The starting design is a 78-residue helical minibinder set against a response regulator receiver domain-containing protein from Bacteroidota. All structures and binding effects described here come from computation rather than measurement.

Target sequence: MKRKLNSILLVDDDPDDNFYHQIVINKMNMVNQIDIAANGIEALAYLKKEECVAPDIIFLDLNMPKMNGWEFLEEYKHLGISVKAKVLIVILTTSANPDDIKRAKEIEDVTGFETKPLTKELLREILEQHFQDYL

Starting binder: SLEEEYREAKRIKEEVLREYEKKVKKKDRKELERFLFNLFPLIFRSLKENGGTKLTLEEVREMLEDLAEEVVKRLRQQ

Backbone model:
């Protein structure tokens, strides 16, 4: 890549999934920093920090304690344009429920809906579609 | 069949475990095994066509090796 992404935020309460997905992302040498939020509340706090530089990509799990992925998206839509204009949100979840896919497509802030695991192939597809000038 | 793919993927996991457990202290071998056991269902899902990307058994082996390599690296630094 000519240029690395600045950061990726993994929003997922499963430490094994987070551990593995960091391995996959780091093997591609595509990003400077990976941050983790264990639920929607932590993810919102991360995005609202005064010193926060918005992540380039959020990988968002739907099934989380305290604030699930759908609840996070509801709060996210009210964030300022300076955050939202820079961030791609990809839902990354255990299984492709048709109702969840339909619901995700109706949410303007959501760029993609994919099943776990995050793979090198999926990451390459995202880079080619949305970050072509970084390749 | 899916059952045959599961059994072959599980055999691959055991082969990766046997190869990489020699690279850590005996006390750490159970921890390596636990990581591979816990993450195998996630990695095996990559073979399924149930809404996900389908990968070959050779690619699944690469995924398991990448996991084992990172776990060994972390255990050696303790």
């Amino acid at each position: 890549m000519k240029r690395k992404l600045n950061s990726i935020l993994l929003v997922d309460d499963d430490p094994d999934d987070n551990f593995y997905h960091q391995i996959v992302i780091n093997k591609m040498n595509m990003v400077n920093q990976i941050d983790i939020a264990a639920n929607g509340i932590e993810a919102l706090a991360y995005l609202k920090k005064e010193e926060c530089v918005a992540p380039d990509i959020i990988f968002l799990d739907l099934n989380m304690p305290k604030m699930n992925g759908w609840e996070f998206l509801e709060e996210y839509k009210h964030l300022g344009i300076s955050v939202k204009a820079k961030v791609l949100i990809v839902i990354l979840t255990t299984s492709a429920n048709p109702d969840d896919i339909k619901r995700a497509k109706e949410i303007e802030d959501v760029t993609g809906f994919e099943t776990k695991p995050l793979t090198k192939e999926l990451l390459r597809e995202i880079l080619e579609q949305h970050f072509q000038d970084y390749l | 069949s899916l059952e045959e793919e599961y059994r072959e993927a599980k055999r691959i996991k055991e082969e990766v475990l046997r190869e990489y457990e020699k690279k850590v202290k005996k006390k750490d071998r159970k921890e390596l095994e636990r990581f591979l056991f816990n993450l195998f269902p996630l990695i095996f899902r990559s073979l399924k066509e149930n809404g996900g990307t389908k990968l070959t058994l050779e690619e699944v082996r690469e995924m398991l090796e990448d996991l084992a390599e990172e776990v060994v690296k972390r255990l050696r630094q303790q």

The binder meets the target with its second and third helices. Binder residues F35, L39, L67, E70, V71 and R74 surround target F19, while binder L39, L42, I43, M63 and L67 lie against target Y20. Binder L42 also reaches target D17 and the target loop holding K116 and P117. Along helix 3, the binder's acidic E62, D66 and E69 form salt bridges with target lysines K27 and K120.

Each design makes one replacement in the template, meaning the best design so far, and is compared with it.

## Design 1: K26P

K26P is far inferior by the score. Binder K26, in helix 2, has no steady contact with the target, yet the proline variant cannot be placed on the target with confidence. Proline lacks a backbone hydrogen-bond donor and may distort the helix.

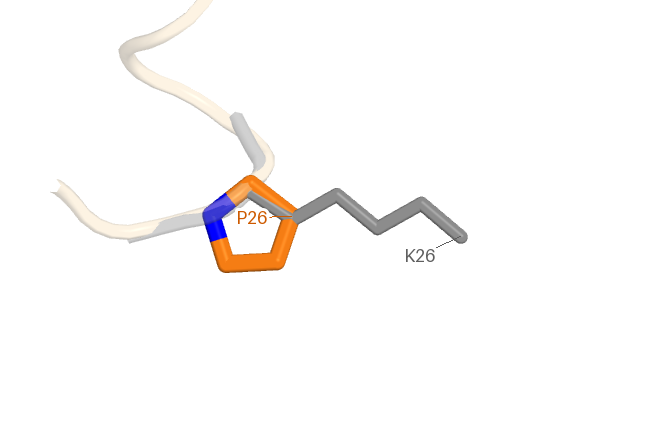
Binder K26P, with the old side chain gray and the new one orange; target residues, blue in close-ups, are too distant to appear. Throughout, dashed lines are the polar contacts of just the one model drawn; the text counts only contacts that most of the models share.

## Design 2: L39K

With L39K, the score is greatly inferior. The helix 2 leucine rests against target D16, F19 and Y20, and lysine yields no reliable binding geometry. Burying a charge beside the aromatic rings probably costs more than the nearby aspartate could repay.

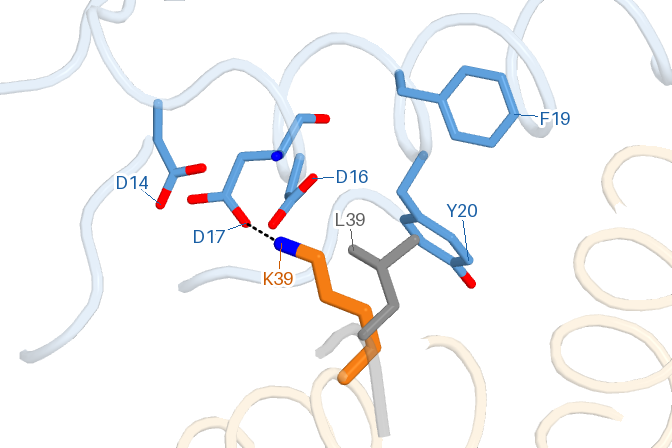
Binder L39K beside target D14, D16, D17, F19 and Y20.

## Design 3: R74W

R74W gives a much inferior score. The arginine in helix 3 leans on target F19, whereas the tryptophan variant has no dependable placement. Aromatic rings can pack well together, but a rigid indole may not fit where a flexible arginine does.

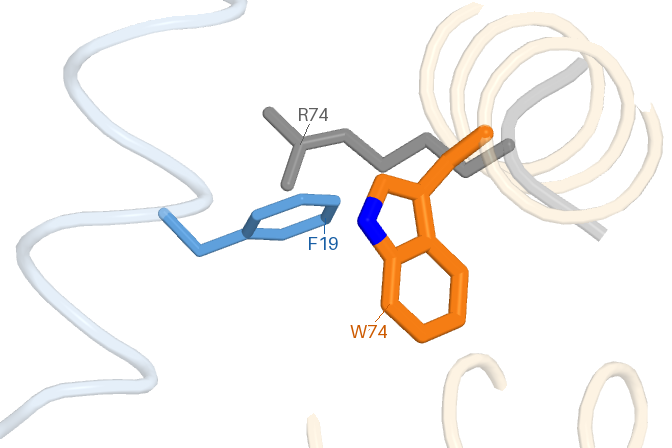
Binder R74W next to target F19.

## Design 4: L67F

The replacement L67F proves far inferior by the score. Binder L67 nestles against target F19 and Y20 from helix 3, and phenylalanine leaves the modelled complex uncertain. Both side chains are hydrophobic, so size or shape is the likely problem.

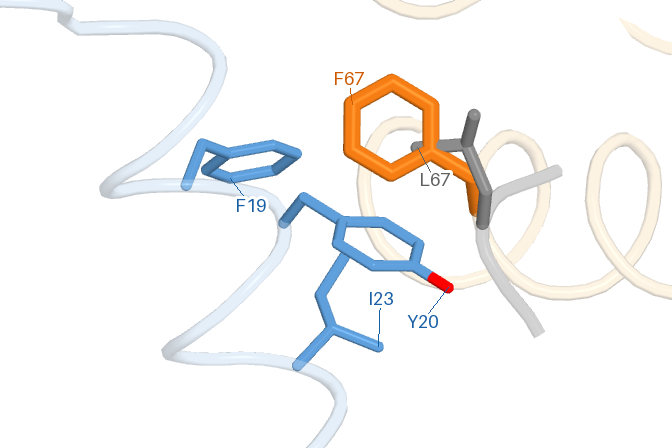
Binder L67F with target F19, Y20 and I23.

## Design 5: G52T

G52T leaves the score essentially unchanged. The loop glycine only grazes target T115, and threonine makes no lasting contact, so little is at stake at the interface. The template keeps its glycine.

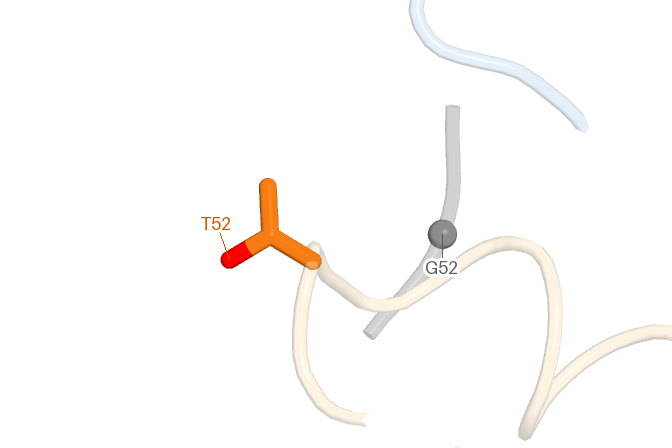
Binder G52T, with the old binder laid onto the new pose and no target residue near enough to draw.

## Design 6: L42W

By the score, L42W is greatly inferior. The helix 2 leucine fits between target D17 and Y20 on one side and target K116 and P117 on the other. No trustworthy complex emerges with tryptophan, which is probably too bulky for this space.

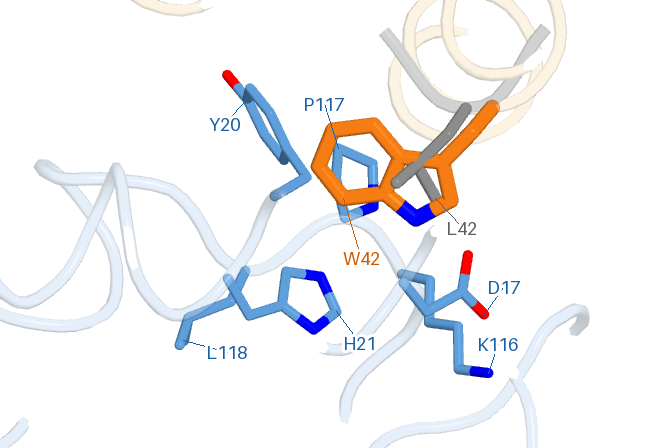
The L42W variant laid onto the earlier design's pose, with target D17, Y20, H21, K116, P117 and L118.

## Design 7: R45Y

R45Y comes out far inferior by the score. Binder R45, in helix 2, merely brushes target T94, K116 and P117, yet tyrosine makes the binder's placement unreliable. Such light contacts do not explain so large a loss.

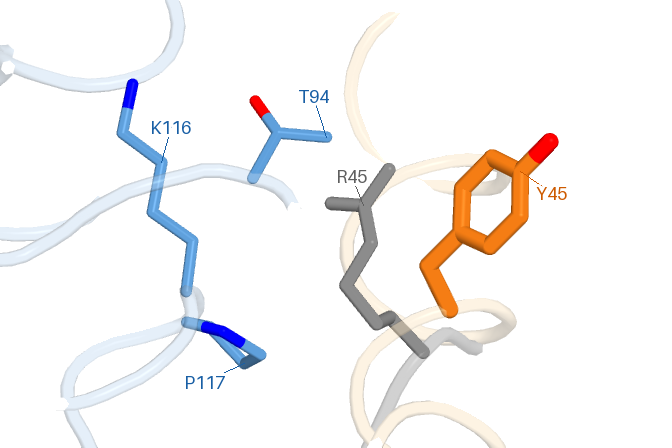
The R45Y variant laid onto the earlier design's pose, near target T94, K116 and P117.

## Design 8: L64F

L64F is far superior by the score and becomes the template. Neither leucine nor phenylalanine at this helix 3 position touches the target steadily, but binder R45 now settles against target K116. The larger side chain may adjust the packing between the binder's helices, and with it the way they present their contact residues.

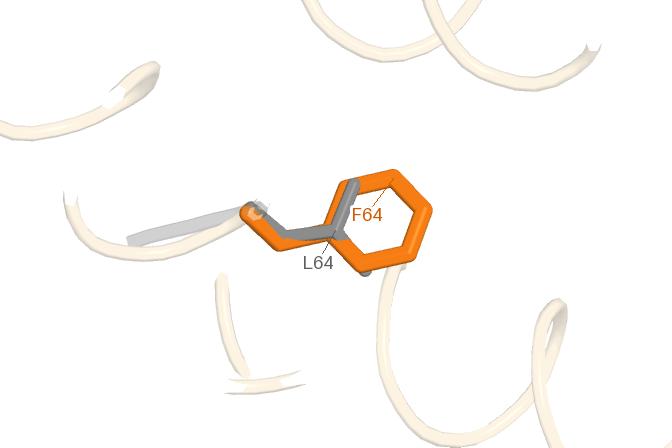
Binder L64F, with no target residue close enough to show.

## Design 9: L67F

On the L64F template, L67F again scores as far inferior. Leucine's packing against target F19 and Y20 gives way to an uncertain complex. Seeing this in both backgrounds strengthens the inference that the site has no room for a ring.

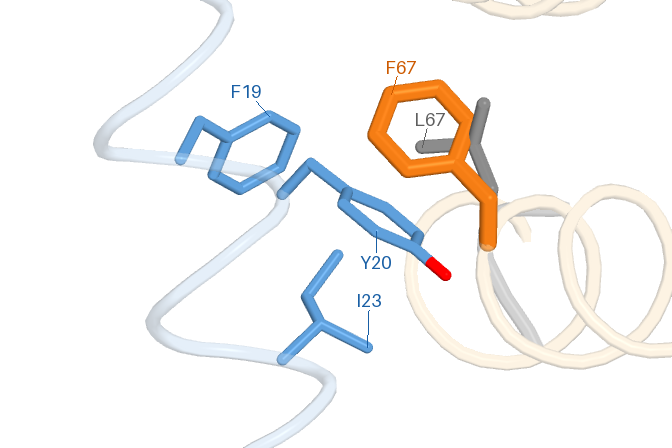
Binder L67F alongside target F19, Y20 and I23.

## Design 10: L42M

The score for L42M is much inferior. Methionine keeps leucine's contacts with target Y20, K116 and P117 but loses target D17, and binder I43 comes away from target Y20. An unbranched chain may fill this space less well, despite its similar size and hydrophobicity.

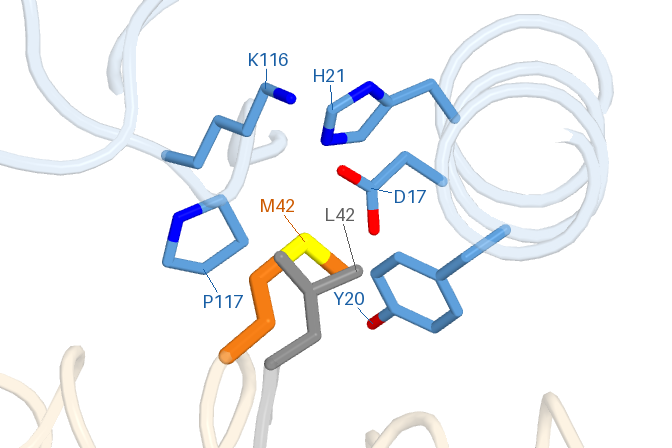
Binder L42M among target D17, Y20, H21, K116 and P117.

## Design 11: F35L

F35L makes a design that is far inferior by the score. The helix 2 phenylalanine lies against target F19, while leucine only skims target D16 and F19. Binder R34 gains a salt bridge and binder N38 a hydrogen bond, both with target D16, but these apparently cannot make up for the lost aromatic packing.

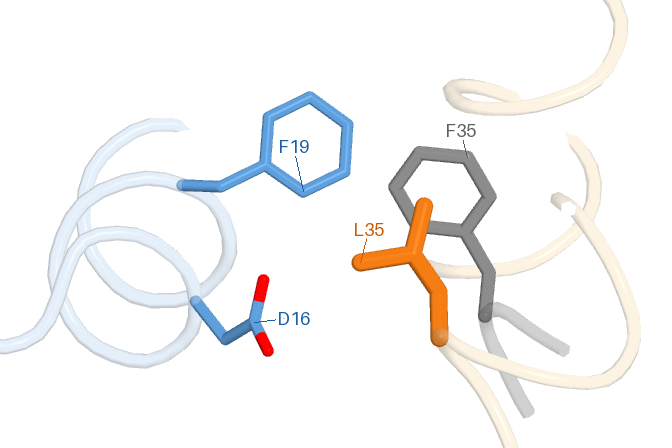
Binder F35L facing target D16 and F19.

## Design 12: L42E

L42E is greatly inferior by the score. Where leucine touches target D17, Y20, K116 and P117, glutamate gives no dependable arrangement. Its carboxylate would probably be partly buried and repelled by target D17, even with a lysine nearby.

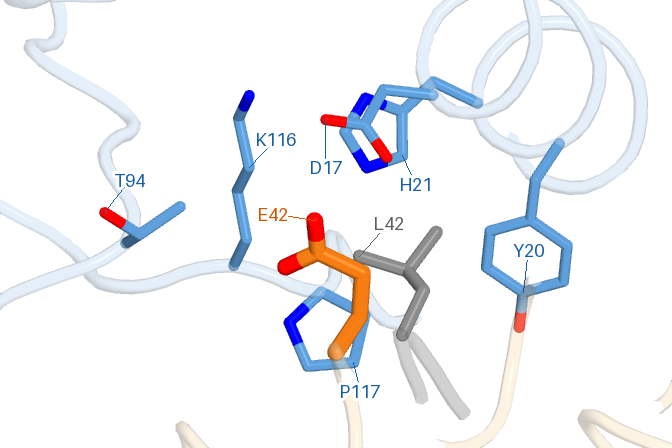
Binder L42E with target D17, Y20, H21, T94, K116 and P117.

## Design 13: E69N

With E69N, the design is far inferior by the score. The helix 3 glutamate forms a salt bridge with target K27, and the shorter, neutral asparagine holds no steady contact. This charge pair appears to matter even though binder D66 engages the same lysine.

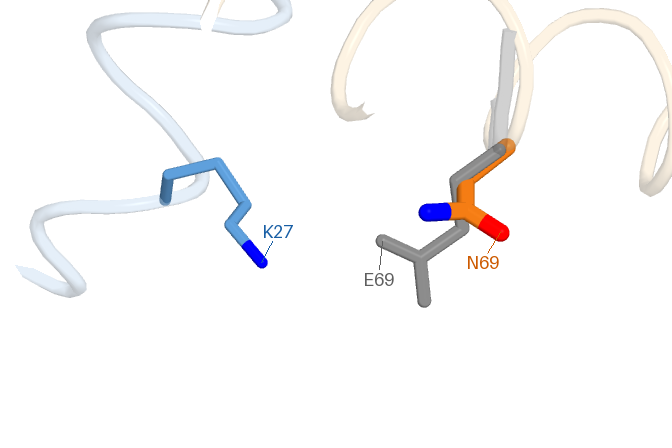
Binder E69N near target K27.

## Design 14: M63E

M63E yields an inferior score. Methionine, in helix 3, covers target Y20 and P117. Glutamate still touches target Y20, adds a hydrogen bond to it and forms a salt bridge with target K120, but gives up target P117. Binder R45 also loses its packing against target K116, as does binder L67 against target Y20. The new polar bonds seem to be worth less than the packing they displace.

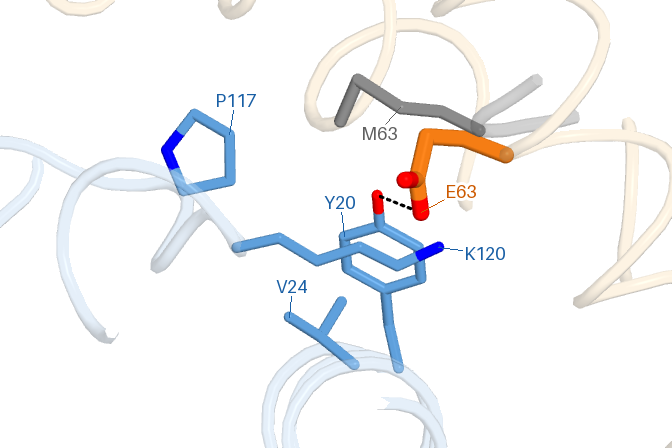
Binder M63E beside target Y20, V24, P117 and K120.

## Design 15: L42F

By the score, L42F is much inferior. Leucine's fit between the target's helix and loop is replaced by a complex that cannot be modelled with confidence. As with tryptophan, the ring is probably the wrong size or shape.

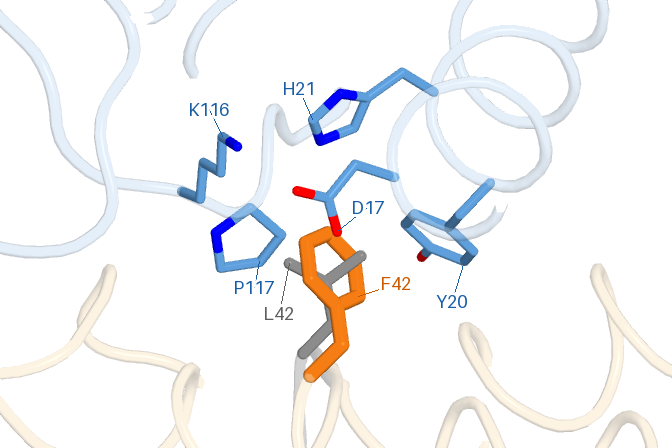
Binder L42F amid target D17, Y20, H21, K116 and P117.

## Design 16: A9V

The replacement A9V is inferior by the score. Neither residue at this helix 1 position contacts the target steadily, but the interface shifts. Binder R45 gains a salt bridge with target D17 and stops packing against target K116, while lying close to its like charge. Binder L55 reaches target P117, but binder L39 leaves target D16 and binder I43 leaves target Y20. Valine may be nudging the helices from within the binder.

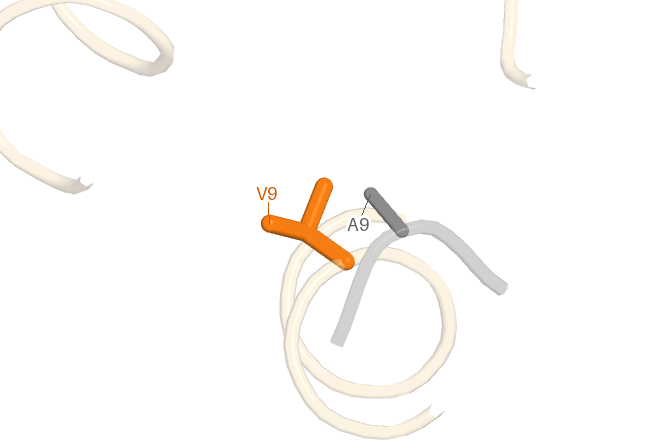
Binder A9V, with no target residue within drawing range.

## Design 17: P41N

P41N earns a superior score, making L64F/P41N the template. Neither proline nor asparagine here has a steady target contact, but their helix 2 neighbours change partners. Binder N38 now touches and hydrogen-bonds to target D16, and binder R45 forms a salt bridge with target D17. In exchange, binder L39 loses target D16, and binder L42 and I43 lose target Y20. Removing a proline plausibly lets the helix relax toward the target's acidic patch.

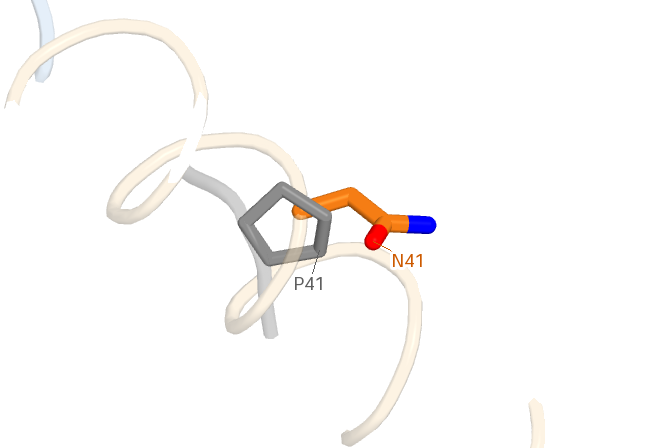
Binder P41N, with no target residue near enough to appear.

## Design 18: S46A

S46A is inferior to the new template by the score. The helix 2 serine hydrogen-bonds to the backbone of target K116, whereas alanine makes only glancing contact with target T94, K116 and P117. The missing hydroxyl is the likely cause.

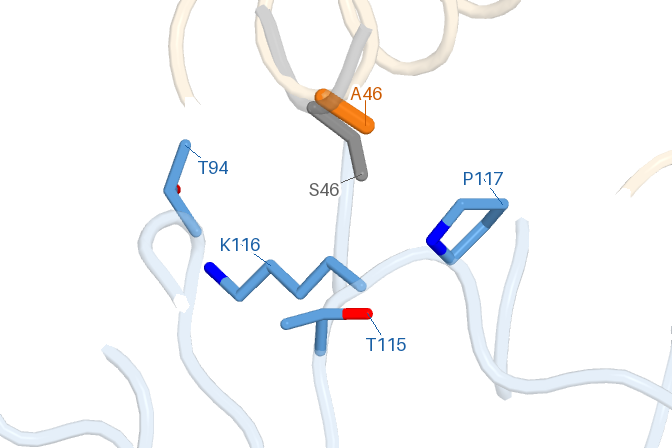
Binder S46A near target T94, T115, K116 and P117.

## Design 19: L42M

On the L64F/P41N template, L42M gives an inferior score. Methionine keeps leucine's contacts with target D17, K116 and P117 and adds target Y20, but binder D66 loses its salt bridge with target K27. In both backgrounds methionine costs a contact elsewhere, suggesting that it alters how the binder sits.

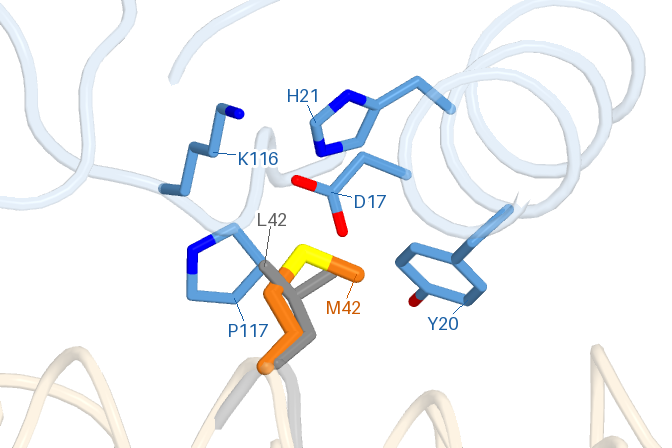
Binder L42M surrounded by target D17, Y20, H21, K116 and P117.

## The resulting binder

The best design is L64F/P41N, which is far superior to the start by the score and has a confidently predicted interface. Its sequence is: SLEEEYREAKRIKEEVLREYEKKVKKKDRKELERFLFNLFNLIFRSLKENGGTKLTLEEVREMFEDLAEEVVKRLRQQ

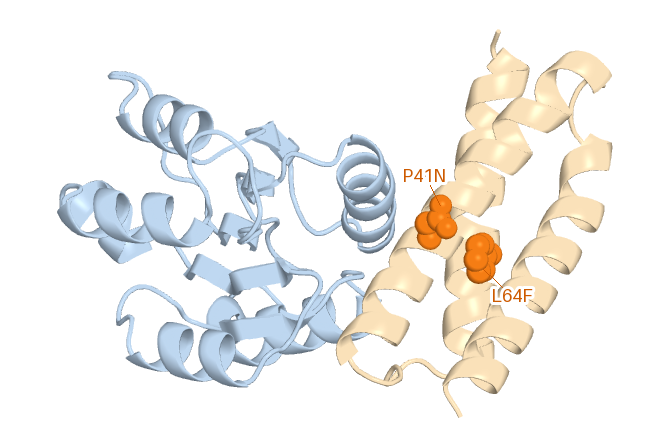
The whole final complex, with the target pale blue, the binder pale orange and the L64F/P41N side chains as orange spheres.

## What this target wants

The predictions favor close, mostly hydrophobic packing around target F19, Y20 and P117. On the binder, that means an aromatic ring at position 35, leucines at 39, 42 and 67, and methionine at 63, with V71 and R74 also against target F19. Shape counts at binder position 42, where leucine is superior to tryptophan, phenylalanine, methionine and glutamate.

Around this centre, the predictions favor complementary polar groups. Binder E62, D66 and E69 pair with target K27 and K120, binder R45 with target D14 and D17, and binder N38 with target D16. Binder S46 hydrogen-bonds to the backbone of target K116, and binder N50 to that of target T94 and A96. Among these polar bonds, direct replacements support those made by binder E69 and S46.

Behind the interface, the predictions favor phenylalanine at binder position 64 and asparagine over proline at 41, though neither steadily touches the target. They disfavor proline at binder position 26, valine at 9, new aromatic rings at 42, 45, 67 or 74, and the charges tried at 39, 42 and 63, even where a charge brings a new salt bridge.